The target is TusB, a subunit of a sulfurtransferase complex from Gammaproteobacteria.

Target sequence: MSSLHTISKSWHQVSWLYELLAFASEGDAVLLLGDAVQCVDSPITLASFVAKCKVQGIAVYVLQSDMQVRGVGEPISGINRIDDTGFVDLVVEHQQQVAW

Starting nanobody, numbered sequentially along the chain: QVQLVESGGGLVQAGGSLRLSCAVSGRTRIAHTVGWFRQAPGKEREFVAGINWRTGKTYVADSAKGRFTISRDNAKNSVYLQMDSLKPEDTALYYCAAATNYVSSGYANPEEYDYWGQGTQVTVSS

Backbone model:
Amino acid sequence: MSSLHTISKSWHQVSWLYELLAFASEGDAVLLLGDAVQCVDSPITLASFVAKCKVQGIAVYVLQSDMQVRGVGEPISGINRIDDTGFVDLVVEHQQQVAW
Amino acid sequence: QVQLVESGGGLVQAGGSLRLSCAVSGRTRIAHTVGWFRQAPGKEREFVAGINWRTGKTYVADSAKGRFTISRDNAKNSVYLQMDSLKPEDTALYYCAAATNYVSSGYANPEEYDYWGQGTQVTVSS
Repeated sequence: MSSLHTISKSWHQVSWLYELLAFASEGDAVLLLGDAVQCVDSPITLASFVAKCKVQGIAVYVLQSDMQVRGVGEPISGINRIDDTGFVDLVVEHQQQVAW
Repeated sequence: QVQLVESGGGLVQAGGSLRLSCAVSGRTRIAHTVGWFRQAPGKEREFVAGINWRTGKTYVADSAKGRFTISRDNAKNSVYLQMDSLKPEDTALYYCAAATNYVSSGYANPEEYDYWGQGTQVTVSS
């Protein structure tokens, strides 16, 4: 069993993301969408989170369409851009969806 | 962290068949897609077939369609490449590889794959 964790609202503290990781298991995925995409090009903000996800076996994604409408630059290494088809595929691939 | 070990290669006459196996071990829960690639001497590594580790969806290169079939045995954590109607042009070193992220249209790009086996040689004589 694996979960897709979605984050759609702006966040101001990376500590909230680390609390998400406390509930995540190996093979889970994190998807940043909506306003949550605005920091994906910031290594200072997200590099440690991405490194912890890699150690824990959690894949990190960002929805390309939401990045484009907000003018967000290239995601940092370890955050994987996906399109709308990829979003649907991720939903199908995981047994549970958890909104944050 | 994901280990891949290929087997089943060998020498076979044109028109014959081989079944390649890829044993997947270690942190198998992080694998998303397992693919077969091949490399002939002097050529670039090319995609042959792939399978979504979680859903069983398959992808087959145009050069292999109708002749090669990819499958997974969940109980054995193994991926198979059944190669039928083999041609001398199929002679290559065949690699098993795993991607740990979703691979959409990039499933044929070797750069999307994080873990690689050592390869197994397939030689097809005329």

All structures and outcomes here come from a computer model's picture of the interface, not from experiments.

What happens with R29S in CDR1 plus Y102F and V103P in CDR3? Arg29 hydrogen-bonds to the backbone of target Met1 and Glu26, Tyr102 packs and hydrogen-bonds against target Tyr61 and Asp89, and Val103 has no steady contact.

Prediction: The candidate is far less likely to bind, by the model, which finds no reliable pose. The cause cannot be assigned to any one edit.

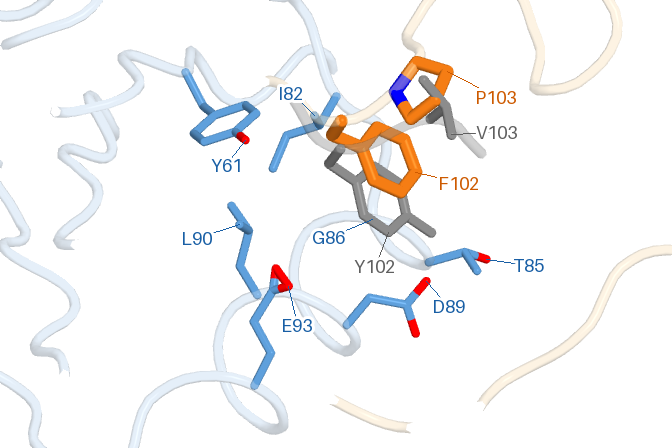
Y102F and V103P near target Tyr61, Gly86 and Asp89, with old side chains gray, new ones orange and target residues blue. Only one of the repeated predictions is pictured each time, with dashes for its possible hydrogen bonds; the text goes by what most predictions agree on, which may be fewer bonds.

What if Y102F is paired with N101G in CDR3? Asn101 packs against and hydrogen-bonds to target Asn80.

Prediction: The pair is predicted to be very harmful, leaving no dependable pose. Losing polar groups from both side chains may cost too much, and the starting design stays.

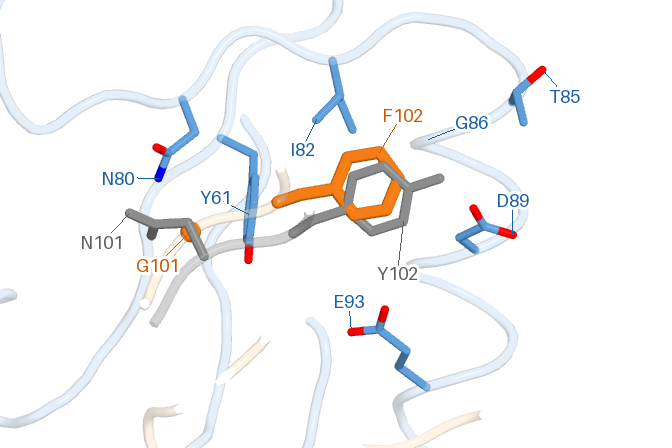
Y102F and N101G near target Tyr61, Asn80 and Asp89.

How does Y102F fare with V103T and the CDR1 edit H32R? His32 touches only target Glu93, through packing and a hydrogen bond.

Prediction: Predicted affinity increases, and all three edits are kept. Arg32 forms a salt bridge with target Glu93 and hydrogen-bonds to Tyr61, His94 and the backbone of Gly27 and Asp28. Phe102 still packs on target Tyr61, while Thr103 makes no steady contact. Arginine's reach and charge plausibly help, though the edits are not separated.

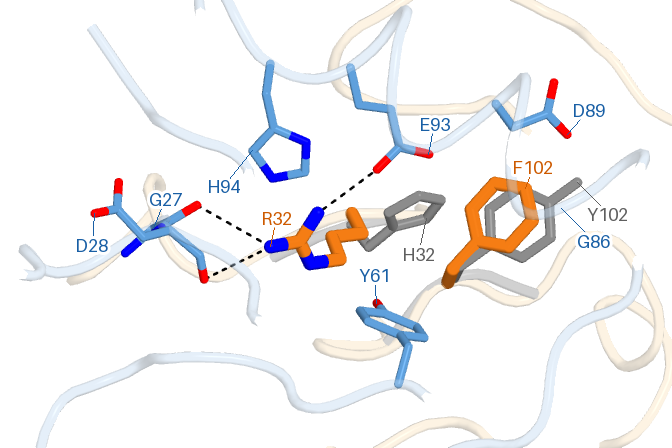
Y102F and H32R near target Gly27, Asp28, Tyr61, Glu93 and His94.

What follows from R32D, F102L and the CDR2 edit T55I? Arg32 and Phe102 hold the contacts just described, and Thr55 rests on target Val92 and Glu93.

Prediction: By the model, binding becomes much less likely, and no pose is reliable. Aspartate would put negative charge beside target Glu93, a reasonable suspect among the three edits.

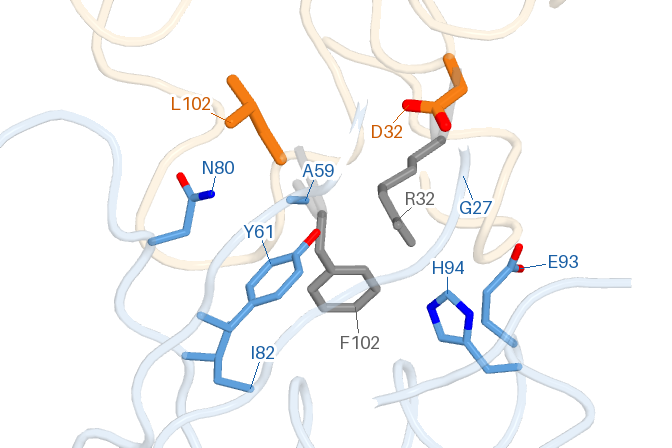
R32D and F102L near target Gly27, Tyr61, Glu93 and His94.

What about R32Y with N101W and S104G in CDR3? Arg32 pairs with target Glu93, Asn101 bonds to Asn80, and Ser104 grazes Gly86 and Asp89.

Prediction: Predicted affinity decreases sharply, again without a trustworthy pose. The loss of arginine's charge or the bulk of the new rings could be responsible.

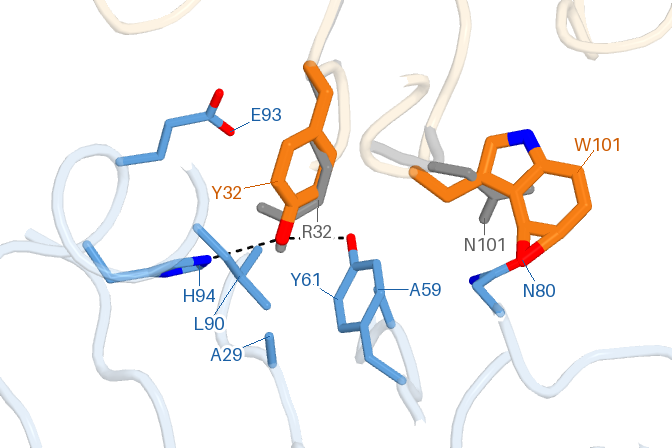
R32Y and N101W near target Tyr61, Asn80 and Glu93.

How does the design respond to A31I in CDR1 with A99G and N101G in CDR3? Neither alanine has a steady contact, and Asn101 still bonds to target Asn80.

Prediction: These edits are predicted to be helpful and are carried forward. Ile31 and Gly99 stay off the target, and Gly101 only brushes it. Phe102 gives up its backbone bond to target Tyr61 and its packing on Asp89 and Glu93, but gains the hydrophobic Ile82 and Leu90. The glycines may let the loop settle differently. N101G also appeared in a candidate that lost, so its surroundings seem to matter.

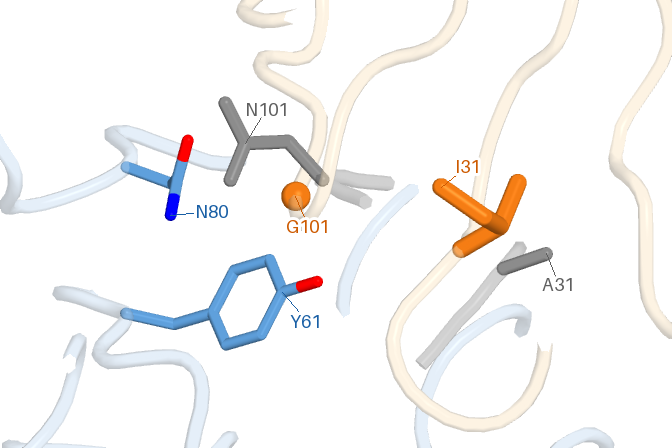
N101G and A31I, with target Tyr61 and Asn80.

What do T55N in CDR2 and T103Y in CDR3 do? Thr55 packs on target Val92 and Glu93, and Thr103 now lies against Asn80.

Prediction: The candidate is less likely to bind, by the model, and is dropped. Asn55 trades its packing for a hydrogen bond to target Glu93, Tyr103 finds no steady partner, and binder Ser104 loses a backbone bond to target Arg81. The new bond apparently does not repay these losses.

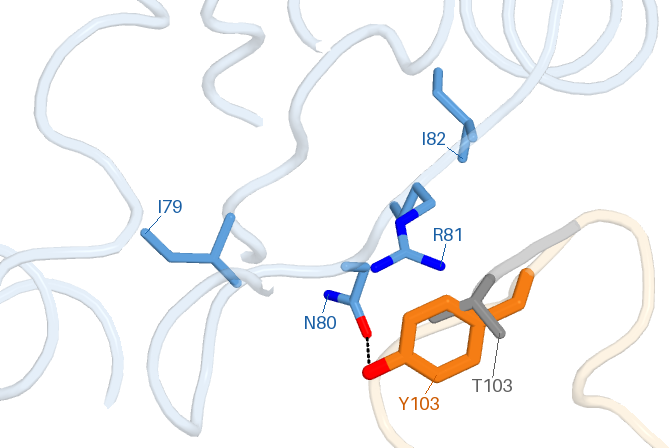
T103Y near target Asn80, Arg81 and Ile82.

And if the edits are T55I in CDR2 and E112D in CDR3? Thr55 lies on target Val92 and Glu93, while Glu112 hardly reaches Asn80.

Prediction: Predicted affinity increases, making this the best design so far. Ile55 extends the packing to target Asp89, and Asp112 has no steady contact. A branched hydrophobic side chain probably suits this helix face, although E112D may contribute.

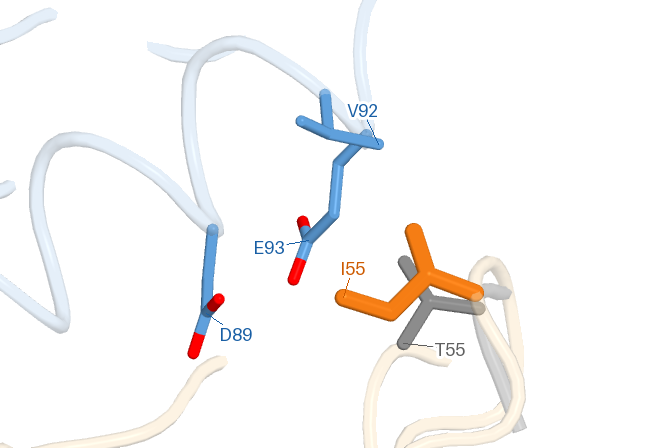
T55I beside target Asp89, Val92 and Glu93.

What comes of R32I in CDR1 with F102G and S104R in CDR3? Arg32 bridges to target Glu93, Phe102 packs among Tyr61, Ile82 and Leu90, and Ser104 hydrogen-bonds to Arg81 and Asp83.

Prediction: The model rates binding far less likely. Ile32 scarcely meets the target, and Gly102 makes only a backbone bond to target Asn80. Arg104 takes over target Tyr61, Ile82, Leu90 and the Glu93 salt bridge, but seems unable to replace everything removed.

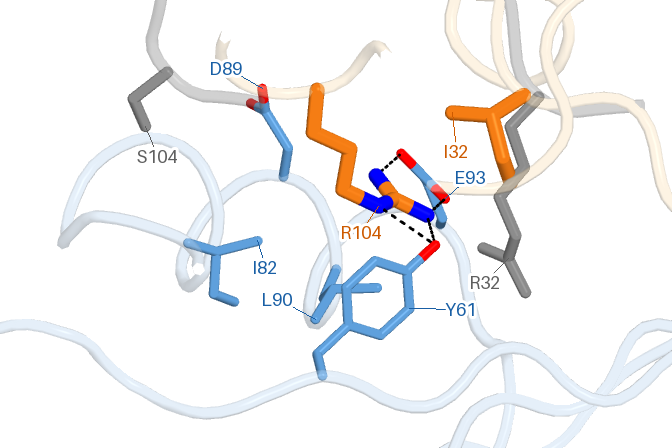
S104R and R32I near target Tyr61, Ile82, Leu90 and Glu93, with the old binder laid onto the new pose.

What does I55M do alone? In CDR2, Ile55 covers target Asp89, Val92 and Glu93.

Prediction: The edit is predicted to be harmful, and isoleucine stays. Met55 touches the same residues, so the contacts do not explain the result. Methionine's greater flexibility may be a cost.

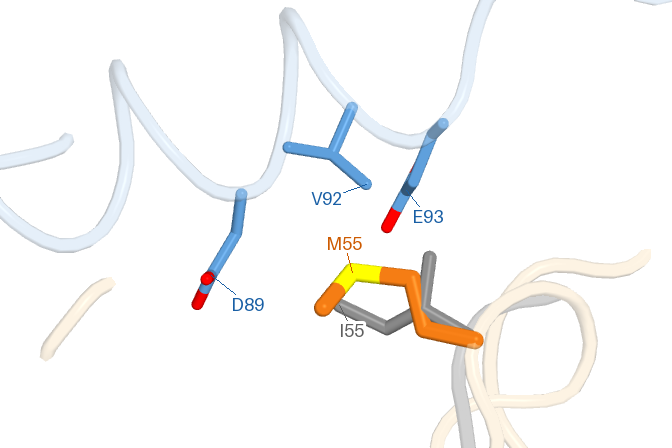
I55M beside target Asp89, Val92 and Glu93.

How about I30S in CDR1, where Ile30 packs on target Glu26 and Gly57?

Prediction: Predicted affinity decreases. Ser30 keeps target Gly57 but loses Glu26, probably because it is too small to span both loops.

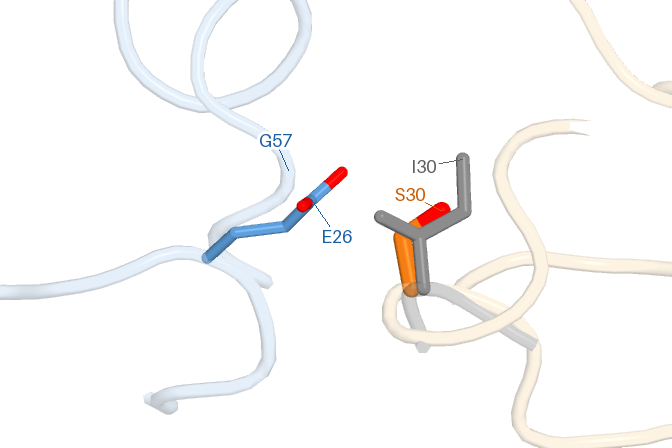
I30S beside target Glu26 and Gly57.

What happens when R32S and S104G join N52R in CDR2? Arg32 and Asn52 both engage target Glu93, and Ser104 bonds to Arg81 and Asp83.

Prediction: This combination is less likely to bind, by the model. Arg52 forms a salt bridge with target Glu93, but Ser32 and Gly104 make only glancing contact. Supplying the charge from elsewhere apparently does not make up for the missing hydrogen bonds.

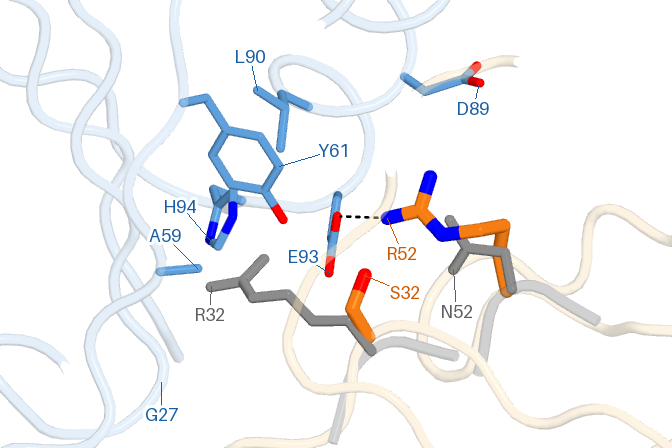
R32S and N52R near target Gly27, Tyr61, Glu93 and His94.

What is the effect of R27S in CDR1? Arg27 forms a salt bridge with target Glu26 and hydrogen-bonds to the backbone of Val55.

Prediction: The edit is predicted to be harmful and is set aside. Ser27 has no steady contact, which suggests that arginine's length and charge are useful here.

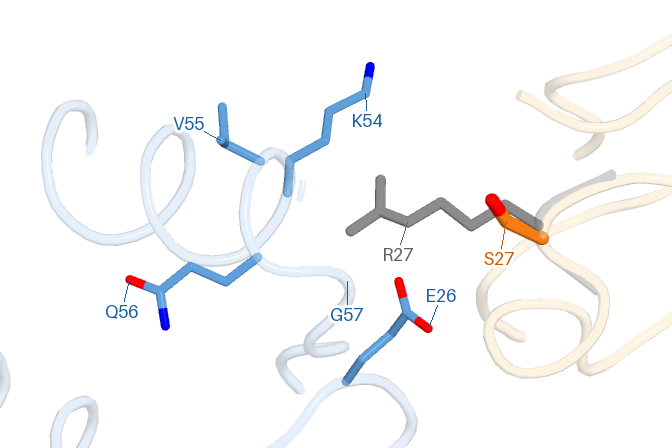
R27S near target Glu26 and Val55.

How does I55R fare in CDR2, where Ile55 packs on target Asp89, Val92 and Glu93?

Prediction: Predicted affinity decreases. Arg55 gains a salt bridge with target Asp89 and still packs on the other two, but binder Arg54 loses its hydrogen bond to target His94. Like methionine, arginine may be too long and flexible for this spot.

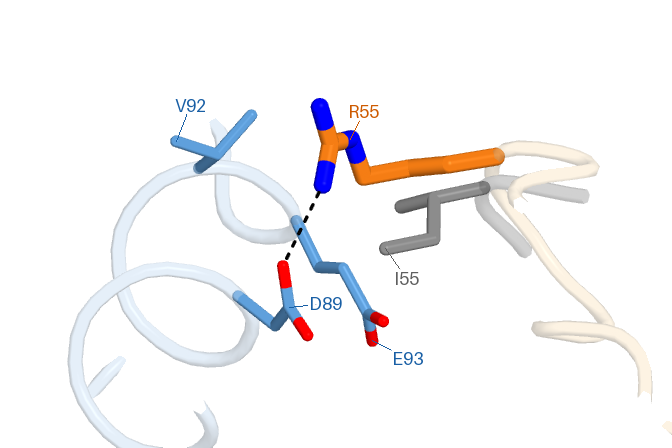
I55R beside target Asp89, Val92 and Glu93.

What about I30Y, replacing the CDR1 isoleucine that lies on target Glu26 and Gly57?

Prediction: Binding is much less likely, by the model. Tyr30 packs on target Gly57, Ile58 and Ala59, while binder Arg32 loses Ala59 and its bond to the Asp28 backbone. The ring seems to crowd its neighbor. Both replacements for Ile30 also give up its contact with target Glu26.

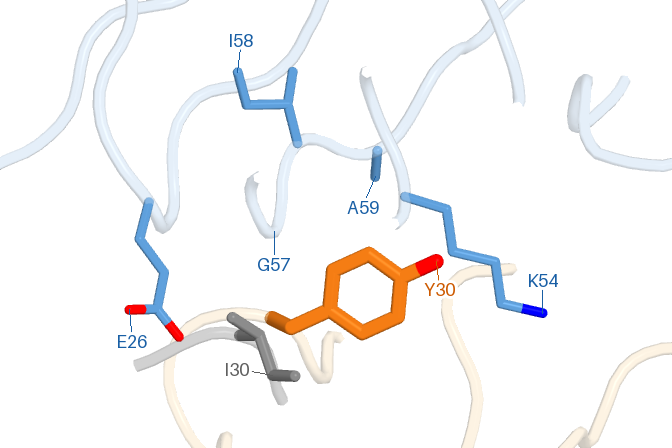
I30Y near target Glu26, Gly57, Ile58 and Ala59.

What does R32I do by itself? From CDR1, Arg32 reaches target Gly27, Asp28, Ala59, Glu93 and His94.

Prediction: Predicted affinity decreases steeply. Ile32 retains only the packing on target Ala59. This edit isolates the position and suggests that the arginine's salt bridge and hydrogen bonds are central to the interface.

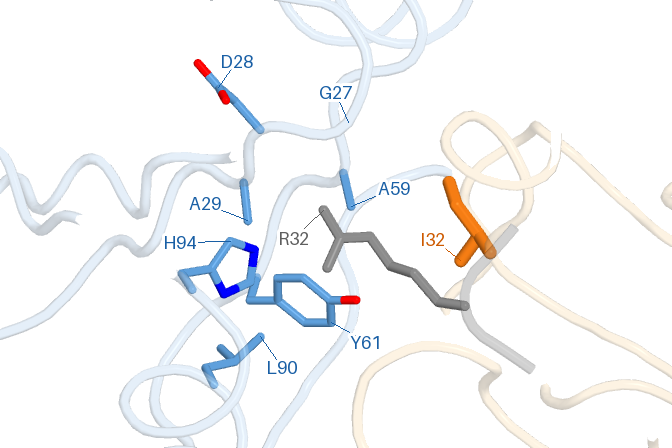
R32I near target Gly27, Asp28, Ala59 and His94.

What results from R54F in CDR2 with T103I in CDR3? Arg54 packs on target Glu93 and hydrogen-bonds to His94 and the Gly27 backbone, while Thr103 rests on Asn80.

Prediction: The pair is predicted to be very harmful, and the model cannot place the binder reliably. Phenylalanine cannot supply arginine's hydrogen bonds, though T103I may share the blame.

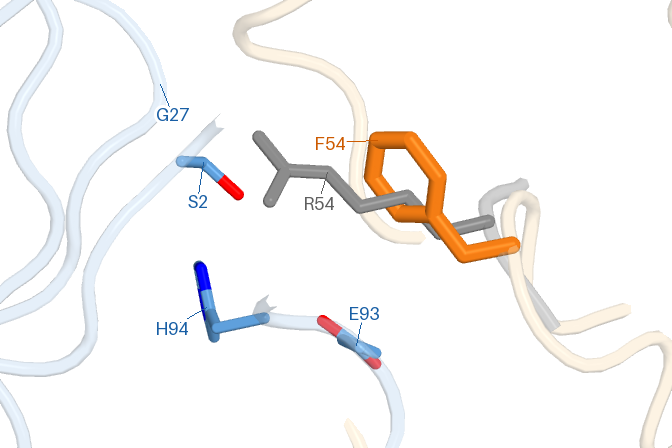
R54F near target Gly27, Glu93 and His94.

How do K57H and Y59E in CDR2 turn out? Lys57 forms a salt bridge with target Asp89, which Tyr59 only skims.

Prediction: The edits are predicted to be harmless but bring no clear gain, so they are not kept. His57 just grazes target Asp89, and Glu59 has no steady contact. That salt bridge appears dispensable.

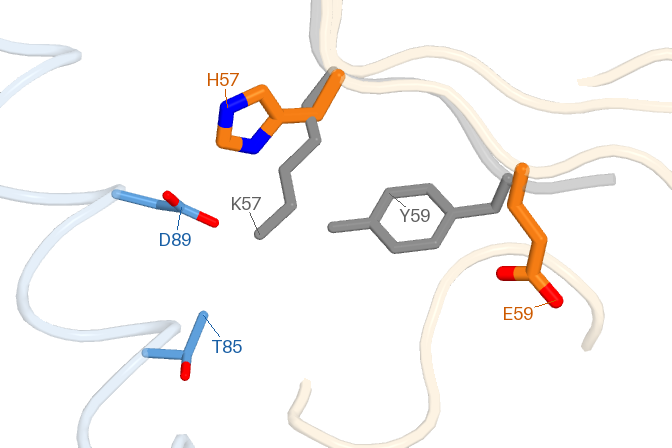
K57H and Y59E near target Thr85 and Asp89.

What happens with T33I in CDR1, where Thr33 has no steady contact with the target?

Prediction: The candidate is more likely to bind, by the model, and the edit is kept. Ile33 also stays off the target, and binder Phe102 and Ser104 even lose some contacts, so the interface does not explain the gain. Better packing within the nanobody is one possibility.

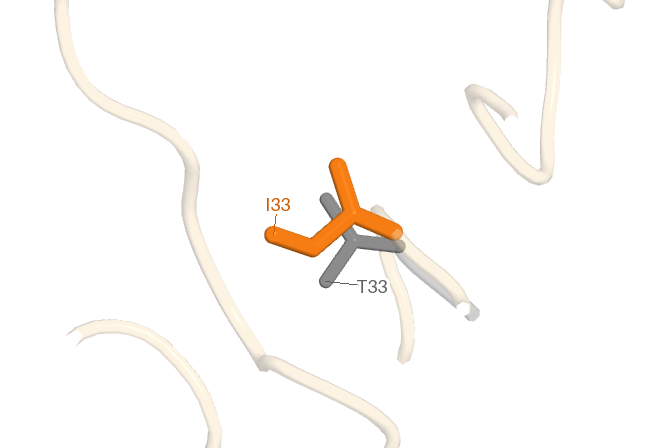
T33I, with no target residue close enough to be drawn.

That candidate is the best overall, carrying A31I, H32R, T33I, T55I, A99G, N101G, Y102F, V103T and E112D. The model is confident of its interface and rates it far more likely to bind than the start.

Final sequence: QVQLVESGGGLVQAGGSLRLSCAVSGRTRIIRIVGWFRQAPGKEREFVAGINWRIGKTYVADSAKGRFTISRDNAKNSVYLQMDSLKPEDTALYYCAAGTGFTSSGYANPEDYDYWGQGTQVTVSS

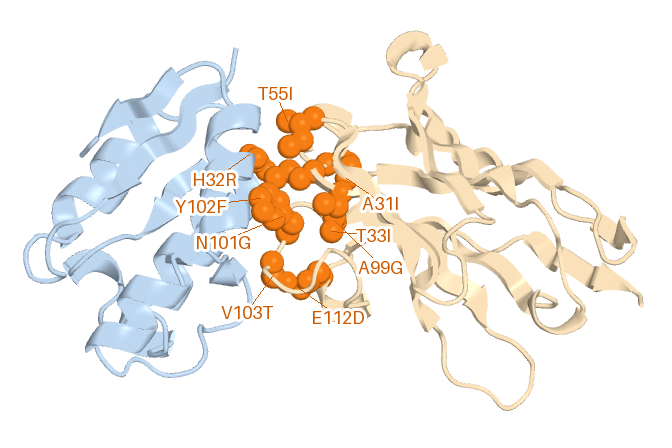
The final complex, with the target pale blue, the binder pale orange and side chains that differ from the start as orange spheres.

The predictions favor a binder that meets this target's acidic patches with well-placed arginines. Arg32 has the strongest support, tying target Glu93 and His94 to the loop at Gly27 and Asp28. Arg27 pairs with target Glu26, and Arg54 appears useful beside Gly27.

They also favor hydrophobic side chains of the proper shape: binder Ile30 across target Glu26 and Gly57, Ile55 on the helix bearing Val92, and Phe102 among Tyr61, Ile82 and Leu90. Small residues at binder positions 103 and 104 seem to suit the target's stretch from Asn80 to Asp83, though they were changed only alongside other edits.

The model disfavors removing those arginines, putting serine or a bulky ring at binder position 30, and placing a long, flexible side chain at 55, even one that adds a salt bridge.